Biochemist: The target is a DUF2634 domain-containing protein from Bacillota, or possibly one domain of it: MADIFGVDIAQTDVQDWGTTSQGDLALVAGVDNLHQALERRWATPYGALFYAPDYGNTIFDMLSEPITPDWIERAIVAARSCILADPRVADVQVTVTPFPEKRIVHFLNKWVAVDGSSGQFTGQVTVGV

The starting design is a 66-residue minibinder: SDKKAELNALLFKDYFNTLPSEERKKLVKEHWDKYKEEFKKFEDNPEIKKLFEEMEKLAKEVKAEN

Backbone model:
Amino acid sequence: MADIFGVDIAQTDVQDWGTTSQGDLALVAGVDNLHQALERRWATPYGALFYAPDYGNTIFDMLSEPITPDWIERAIVAARSCILADPRVADVQVTVTPFPEKRIVHFLNKWVAVDGSSGQFTGQVTVGV
Amino acid sequence: SDKKAELNALLFKDYFNTLPSEERKKLVKEHWDKYKEEFKKFEDNPEIKKLFEEMEKLAKEVKAEN
């Protein structure tokens, strides 16, 4: 998934998935299921799912632009909008840290669900300008 | 690759789980016949197995309503 979109998120996603080989995974808490769902949603380009055209992250439409302070603010909005679109999510705080010399932008996404549970995950994108 | 196909099934599960009952039935009506063999390939993944079983149940309900 991530390789076809030019982003480095697939390694994190693969690691999270590598732990699902056990039969007891049917007993995984709802928090763990939501965590994985939000991480996958964040890593999915907006509109990539034909059955769900409003699903995904708009950050992938911004990867050809220069990293400016305005870009950073829009990146925060993109990640927040993506994660808040899940009806189970009550709030999210996004921290965006640019590394322009490496052409990498790092995201730290801290979310709170409507039932009061919470979690966080990281992601990064490569910017091609 | 098989990883990409399994990821796509998990993405569908994630979206499906956010929908109310009538929207779930609509997706099953539109897509089940096309995708049932693909989901069945990944039944070793318990999340996908659970999705497959839920969709199969709904597919039977949709047929009964016609």
């Amino acid at each position: 998934m991530a390789d076809i979109f030019g982003v480095d998120i697939a390694q994190t996603d693969v690691q999270d998935w590598g732990t699902t080989s056990q039969g007891d995974l049917a007993l995984v808490a709802g928090v763990d299921n939501l965590h994985q769902a939000l991480e996958r949603r964040w890593a999915t380009p907006y509109g990539a799912l034909f059955y769900a055209p409003d699903y995904g992250n708009t950050i992938f439409d911004m990867l050809s632009e220069p990293i400016t302070p305005d870009w950073i603010e829009r990146a925060i909005v993109a990640a927040r909008s993506c994660i808040l679109a899940d009806p189970r999510v009550a709030d999210v705080q996004v921290t965006v840290t640019p590394f322009p010399e490496k052409r990498i932008v790092h995201f730290l996404n801290k979310w709170v669900a409507v039932d009061g549970s919470s979690g966080q995950f990281t992601g990064q994108v490569t910017v091609g300008v | 690759s098989d990883k990409k196909a399994e990821l796509n099934a998990l993405l569908f599960k994630d979206y499906f789980n956010t929908l109310p009952s009538e929207e779930r039935k609509k997706l099953v009506k539109e897509h089940w016949d096309k995708y049932k063999e693909e989901f069945k390939k990944f039944e070793d993944n318990p999340e996908i197995k659970k999705l497959f079983e839920e969709m199969e149940k709904l597919a039977k309900e949709v047929k009964a309503e016609n």

Where do they meet?

Structural biologist: On a patch that includes the target's helical A37 and R40 and its loop residues L49, F50, Y51, A52 and P87. The binder's first helix lies across it, and binder D14 and E47 form salt bridges with target R40. All structures and binding outcomes here are computed, not measured. Each variant is made from and compared with the best design so far, the template.

Biochemist: After L11H, how well does the binder bind?

Structural biologist: Less well, the prediction says, so the template stands. On the first helix, L11 rests against target R40 and L49. Histidine yields no reliable pose, so I can only infer that a polar ring is a poor substitute for that hydrocarbon contact.

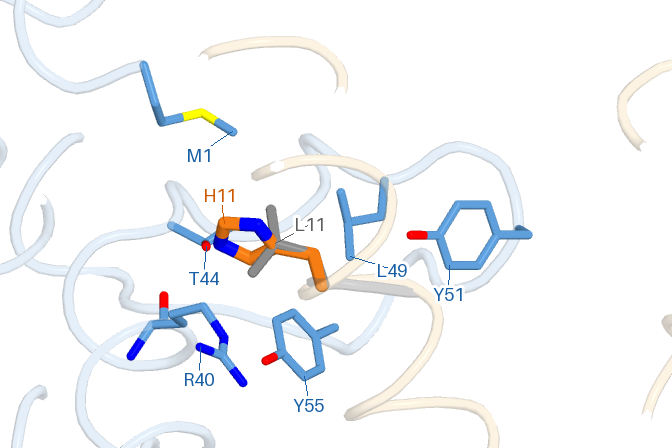
L11H overlaid on the template's pose, with the old side chain gray, the new one orange and target residues, including R40 and L49, blue. Only one of the repeated predictions is pictured each time, with dashes for its possible hydrogen bonds; a bond that most other predictions lack is treated as absent in the text.

Biochemist: Is D14Q a help, a hindrance or neither?

Structural biologist: A large predicted hindrance. D14, also on the first helix, touches target A37 and pairs with target R40. Glutamine is longer and uncharged, and the variant cannot be placed with confidence. Losing the salt bridge is the likely cause, and aspartate stays.

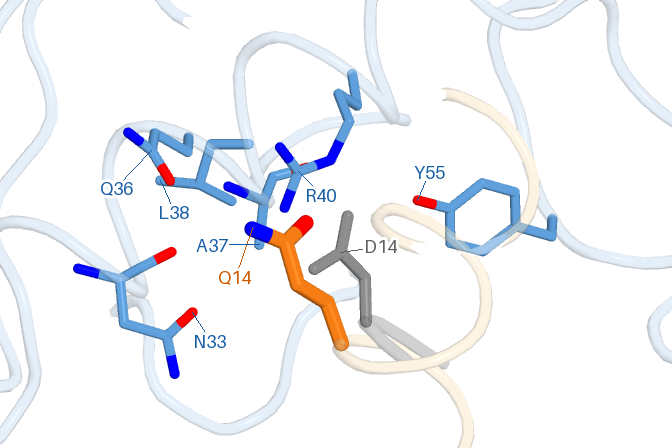
D14Q overlaid on the template's pose, near target A37 and R40.

Biochemist: Does the binder attach better after Y15H?

Structural biologist: Yes, it is predicted to, and this becomes the template. Y15 on the first helix contacts target Y51 and A52; histidine keeps both and adds target Y55. The binder shifts, and its K13 loses a hydrogen bond to target N33. The smaller ring may settle more easily against the loop.

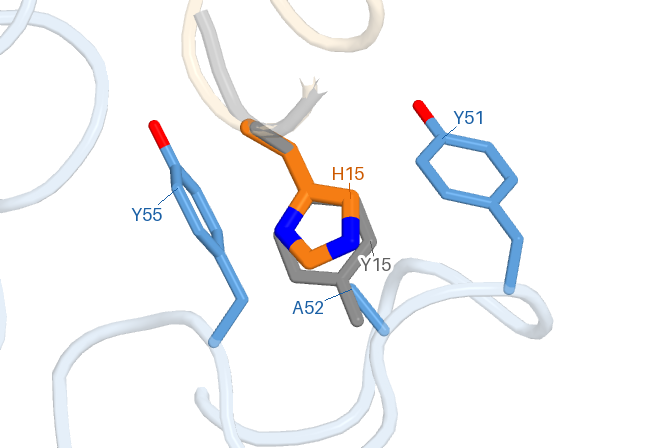
Y15H beside target Y51, A52 and Y55.

Biochemist: Does Y35F improve binding?

Structural biologist: Yes, in the model, so it is carried forward too. Y35 on the second helix only grazes target F50 and Y51, whereas phenylalanine sits against F50 in an adjusted pose. Removing the hydroxyl plausibly suits that nonpolar neighbour.

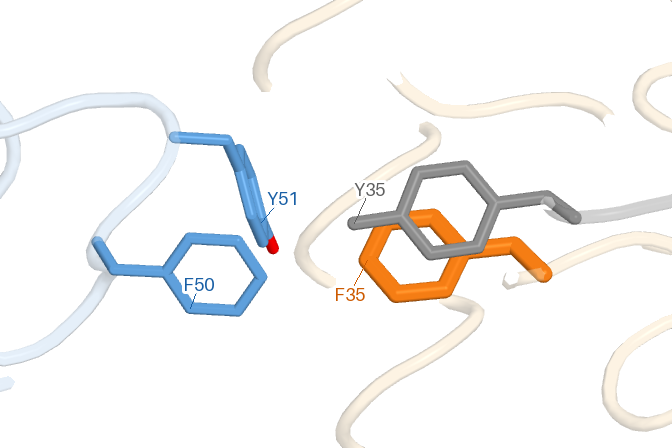
Y35F beside target F50 and Y51.

Biochemist: How well does it bind with F12W?

Structural biologist: Predicted binding is far worse, so phenylalanine remains. F12 on the first helix lies against target Y51 and hydrogen-bonds to it through the backbone. Tryptophan keeps both interactions, so the contacts alone don't explain the loss. The binder does move, perhaps to accommodate the larger ring.

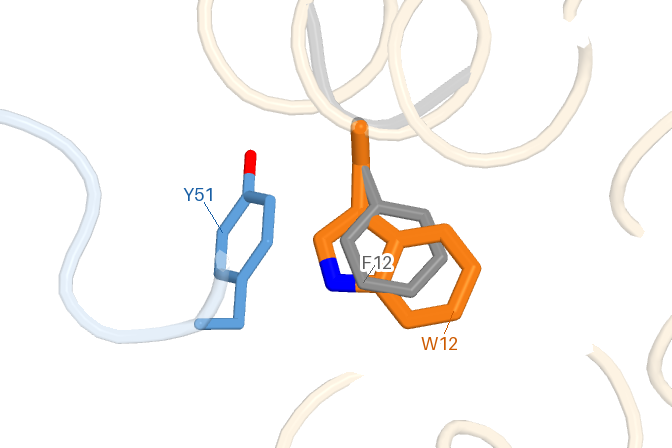
F12W beside target Y51, with the template overlaid on the new pose.

Biochemist: What is your verdict on L11F?

Structural biologist: A major hindrance to modelled binding, and it is dropped. In this template L11 nestles among target F5, R40, L49 and Y55. With phenylalanine, no dependable pose emerges. Being hydrophobic is apparently not enough here; size and shape probably matter too.

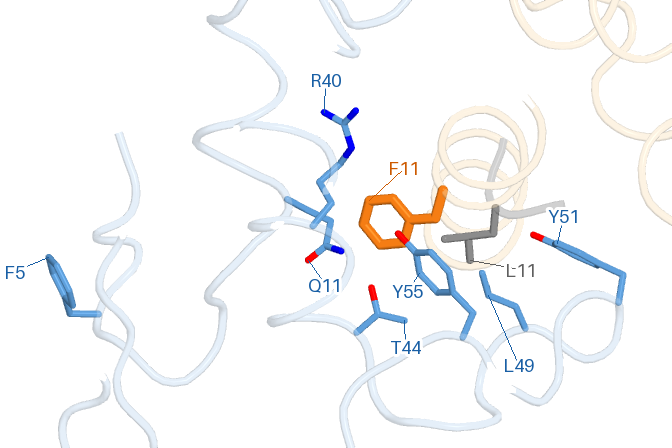
L11F among target F5, R40, L49 and Y55.

Biochemist: With H31L, does it attach better than before?

Structural biologist: No, it is expected to attach far less well, so the template is unchanged. H31 on the second helix meets target F50 and Y51, while the leucine variant has no trustworthy placement. Those aromatic residues may prefer a flat ring to a branched chain.

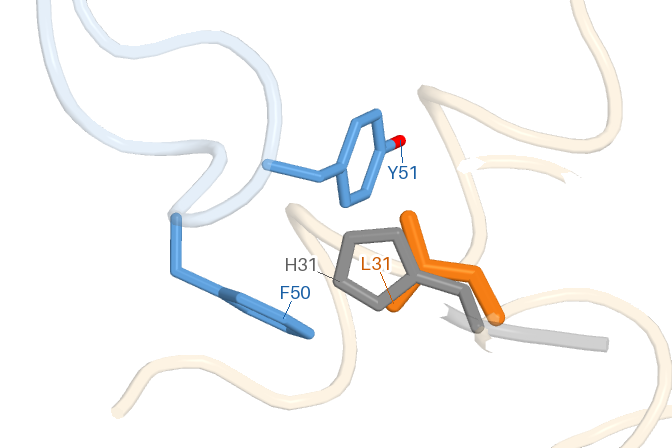
H31L overlaid on the template's pose, beside target F50 and Y51.

Biochemist: Does L7Q improve binding?

Structural biologist: No, computed binding is much worse, and leucine stays. L7 on the first helix contacts target F5 and R40. Glutamine, in a shifted pose, loses F5 and only brushes R40. A polar amide seems unable to replace that nonpolar packing.

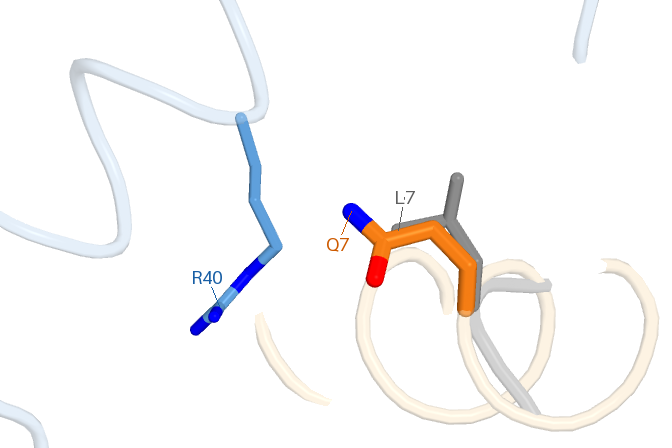
L7Q near target R40, with the template overlaid on the new pose.

Biochemist: How does the binder fare after L10Q?

Structural biologist: It is predicted to bind less well, so the substitution is discarded. Both side chains reach target R40 from the first helix. The pose changes, bringing binder N8 against target F5 and binder E38 against target I4, yet that doesn't compensate. Leucine may better match the hydrocarbon stem of the arginine.

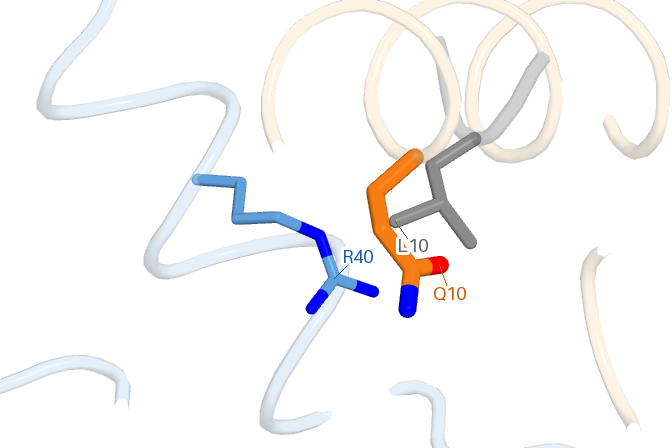
L10Q beside target R40.

Biochemist: Does H31Y help, hinder or do neither?

Structural biologist: It helps in the prediction and joins the template. Tyrosine contacts target F50 and Y51 just as histidine does, so no new partner explains the gain. Given the leucine result, I infer that an aromatic ring suits this spot and a larger one covers it better.

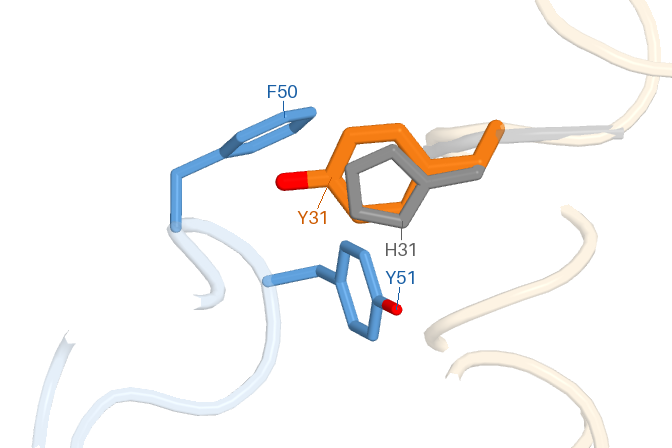
H31Y beside target F50 and Y51.

Biochemist: Is attachment better after F12M?

Structural biologist: No, it is modelled as weaker, and F12 is retained. Methionine preserves the packing and backbone hydrogen bond with target Y51, but the binder moves. Its L27 and F35 gain contact with target Y51, while its H15 leaves target Y55. Binder K13 trades the template's salt bridge with target D32 for a hydrogen bond to target N33, and binder E47 moves away from D32. Since tryptophan also does worse, phenylalanine's shape may be what seats the helix best.

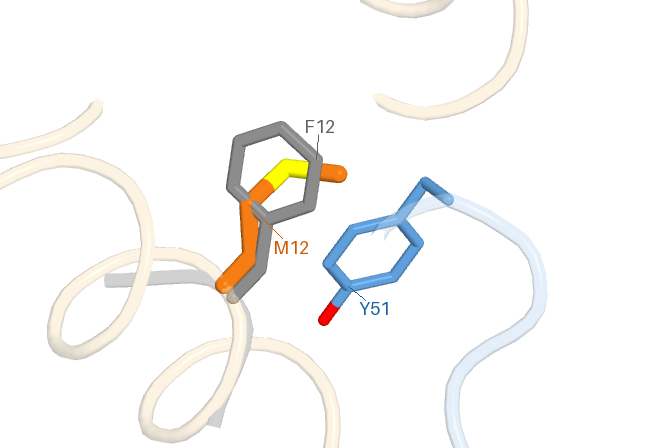
F12M beside target Y51, with the template overlaid on the new pose.

Biochemist: Does K49R improve binding?

Structural biologist: No, it is predicted to be roughly neutral and isn't adopted. Neither residue makes a consistent target contact from this third-helix position. A shift separates target D32 from both binder K13 and E47, removing an attraction and a repulsion that may offset each other.

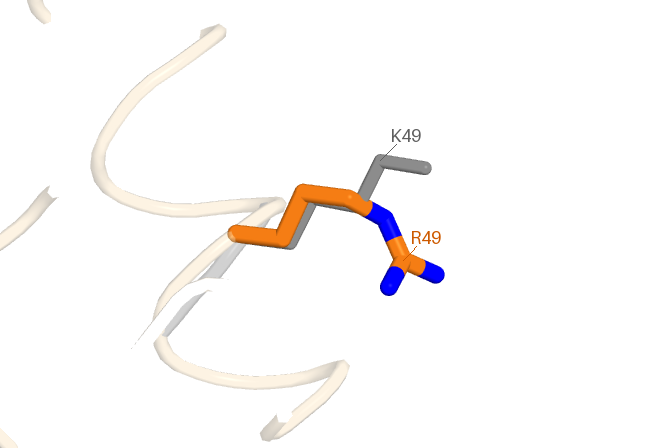
K49R with the template overlaid on the new pose and no target residue near enough to draw.

Biochemist: How well does it bind after N8V?

Structural biologist: Far less well, by the calculation, so asparagine stays. N8 on the first helix skims target Y51; valine instead meets target F5 as the binder repositions. That doesn't clearly explain so large a loss, though valine's branching near the backbone is generally unfavorable in helices.

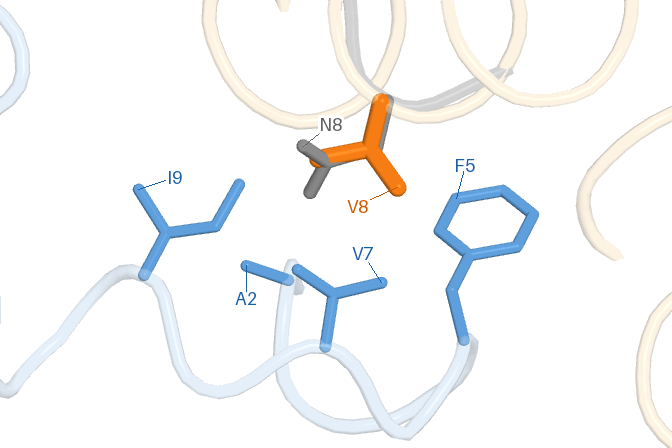
N8V near target F5, V7 and I9, with the template overlaid on the new pose.

Biochemist: And E47R: help, hindrance or neither?

Structural biologist: A severe predicted hindrance, and it is rejected. From the third helix, E47 forms a salt bridge with target R40, despite lying near the like-charged target D32. Arginine finds no lasting contact, probably because R40 repels it. In the altered pose, binder K13 leaves target D32 and R40, and binder F35 leaves target F50, although binder L27 reaches target Y51.

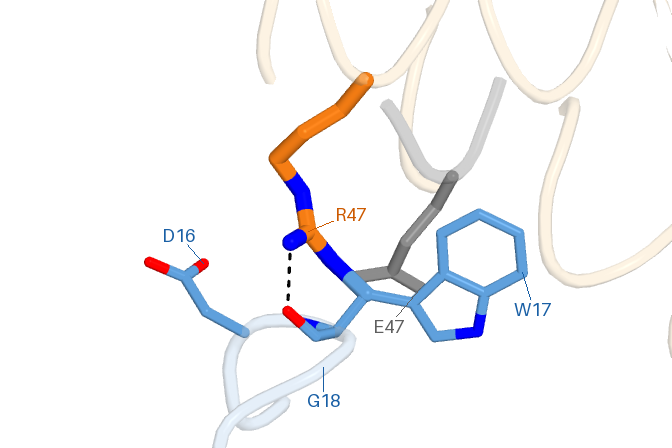
E47R with target D16, W17 and G18, and the template overlaid on the new pose.

Biochemist: Does L11Y make it attach better?

Structural biologist: No, predicted attachment is far poorer, so leucine remains. L11 touches target R40, L49 and Y55; tyrosine keeps R40 but exchanges the others for target I9. The shift also takes binder K13 and E47 away from target D32. Together with histidine and phenylalanine, this suggests that rings fit the space poorly.

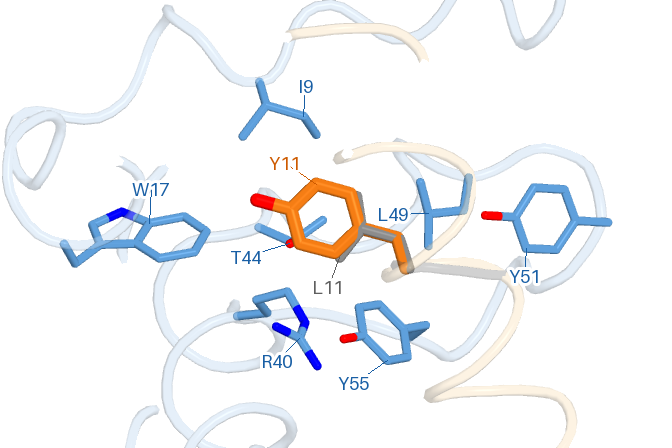
L11Y among target I9, R40, L49 and Y55, with the template overlaid on the new pose.

Biochemist: Does binding improve with L10W?

Structural biologist: No, it worsens in the model, and the template holds. Tryptophan, like leucine, lies against target R40, but the pose changes. Binder F35 gains target Y51, binder K13 parts from target D32 and R40, and binder E47 also leaves D32. With glutamine losing too, a medium-sized nonpolar side chain seems the best fit.

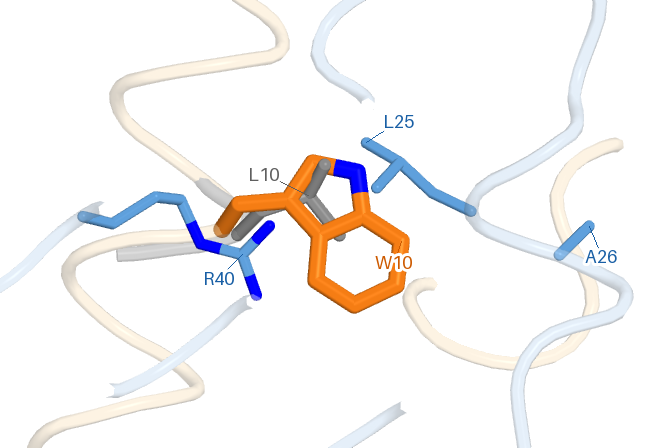
L10W near target L25, A26 and R40, with the template overlaid on the new pose.

Biochemist: Which design is best overall?

Structural biologist: The one carrying Y15H, H31Y and Y35F. It has a confidently modelled interface and is predicted to bind far better than the starting design: SDKKAELNALLFKDHFNTLPSEERKKLVKEYWDKFKEEFKKFEDNPEIKKLFEEMEKLAKEVKAEN

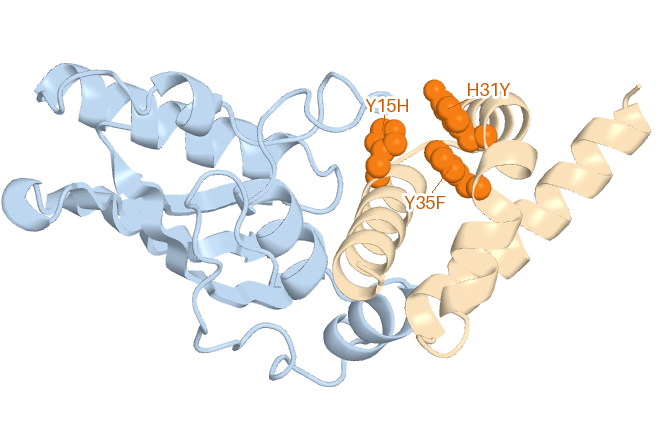
The final complex, with the target pale blue, the binder pale orange and the Y15H, H31Y and Y35F side chains as orange spheres.

Biochemist: So what does this target want from a binder?

Structural biologist: The predictions favor surrounding target R40 with leucines at binder positions 7, 10 and 11, and meeting its charge with binder D14 and E47. Along the target loop that carries F50, Y51, A52 and Y55, they favor particular rings on the binder: phenylalanine at 12 and 35, histidine at 15 and tyrosine at 31.

They disfavor polar replacements for those leucines, rings at 11, tryptophan at 10 or 12, methionine at 12, leucine at 31 and valine at 8. They also weigh heavily against neutralizing binder D14 or reversing the charge of binder E47, the acidic partners of target R40.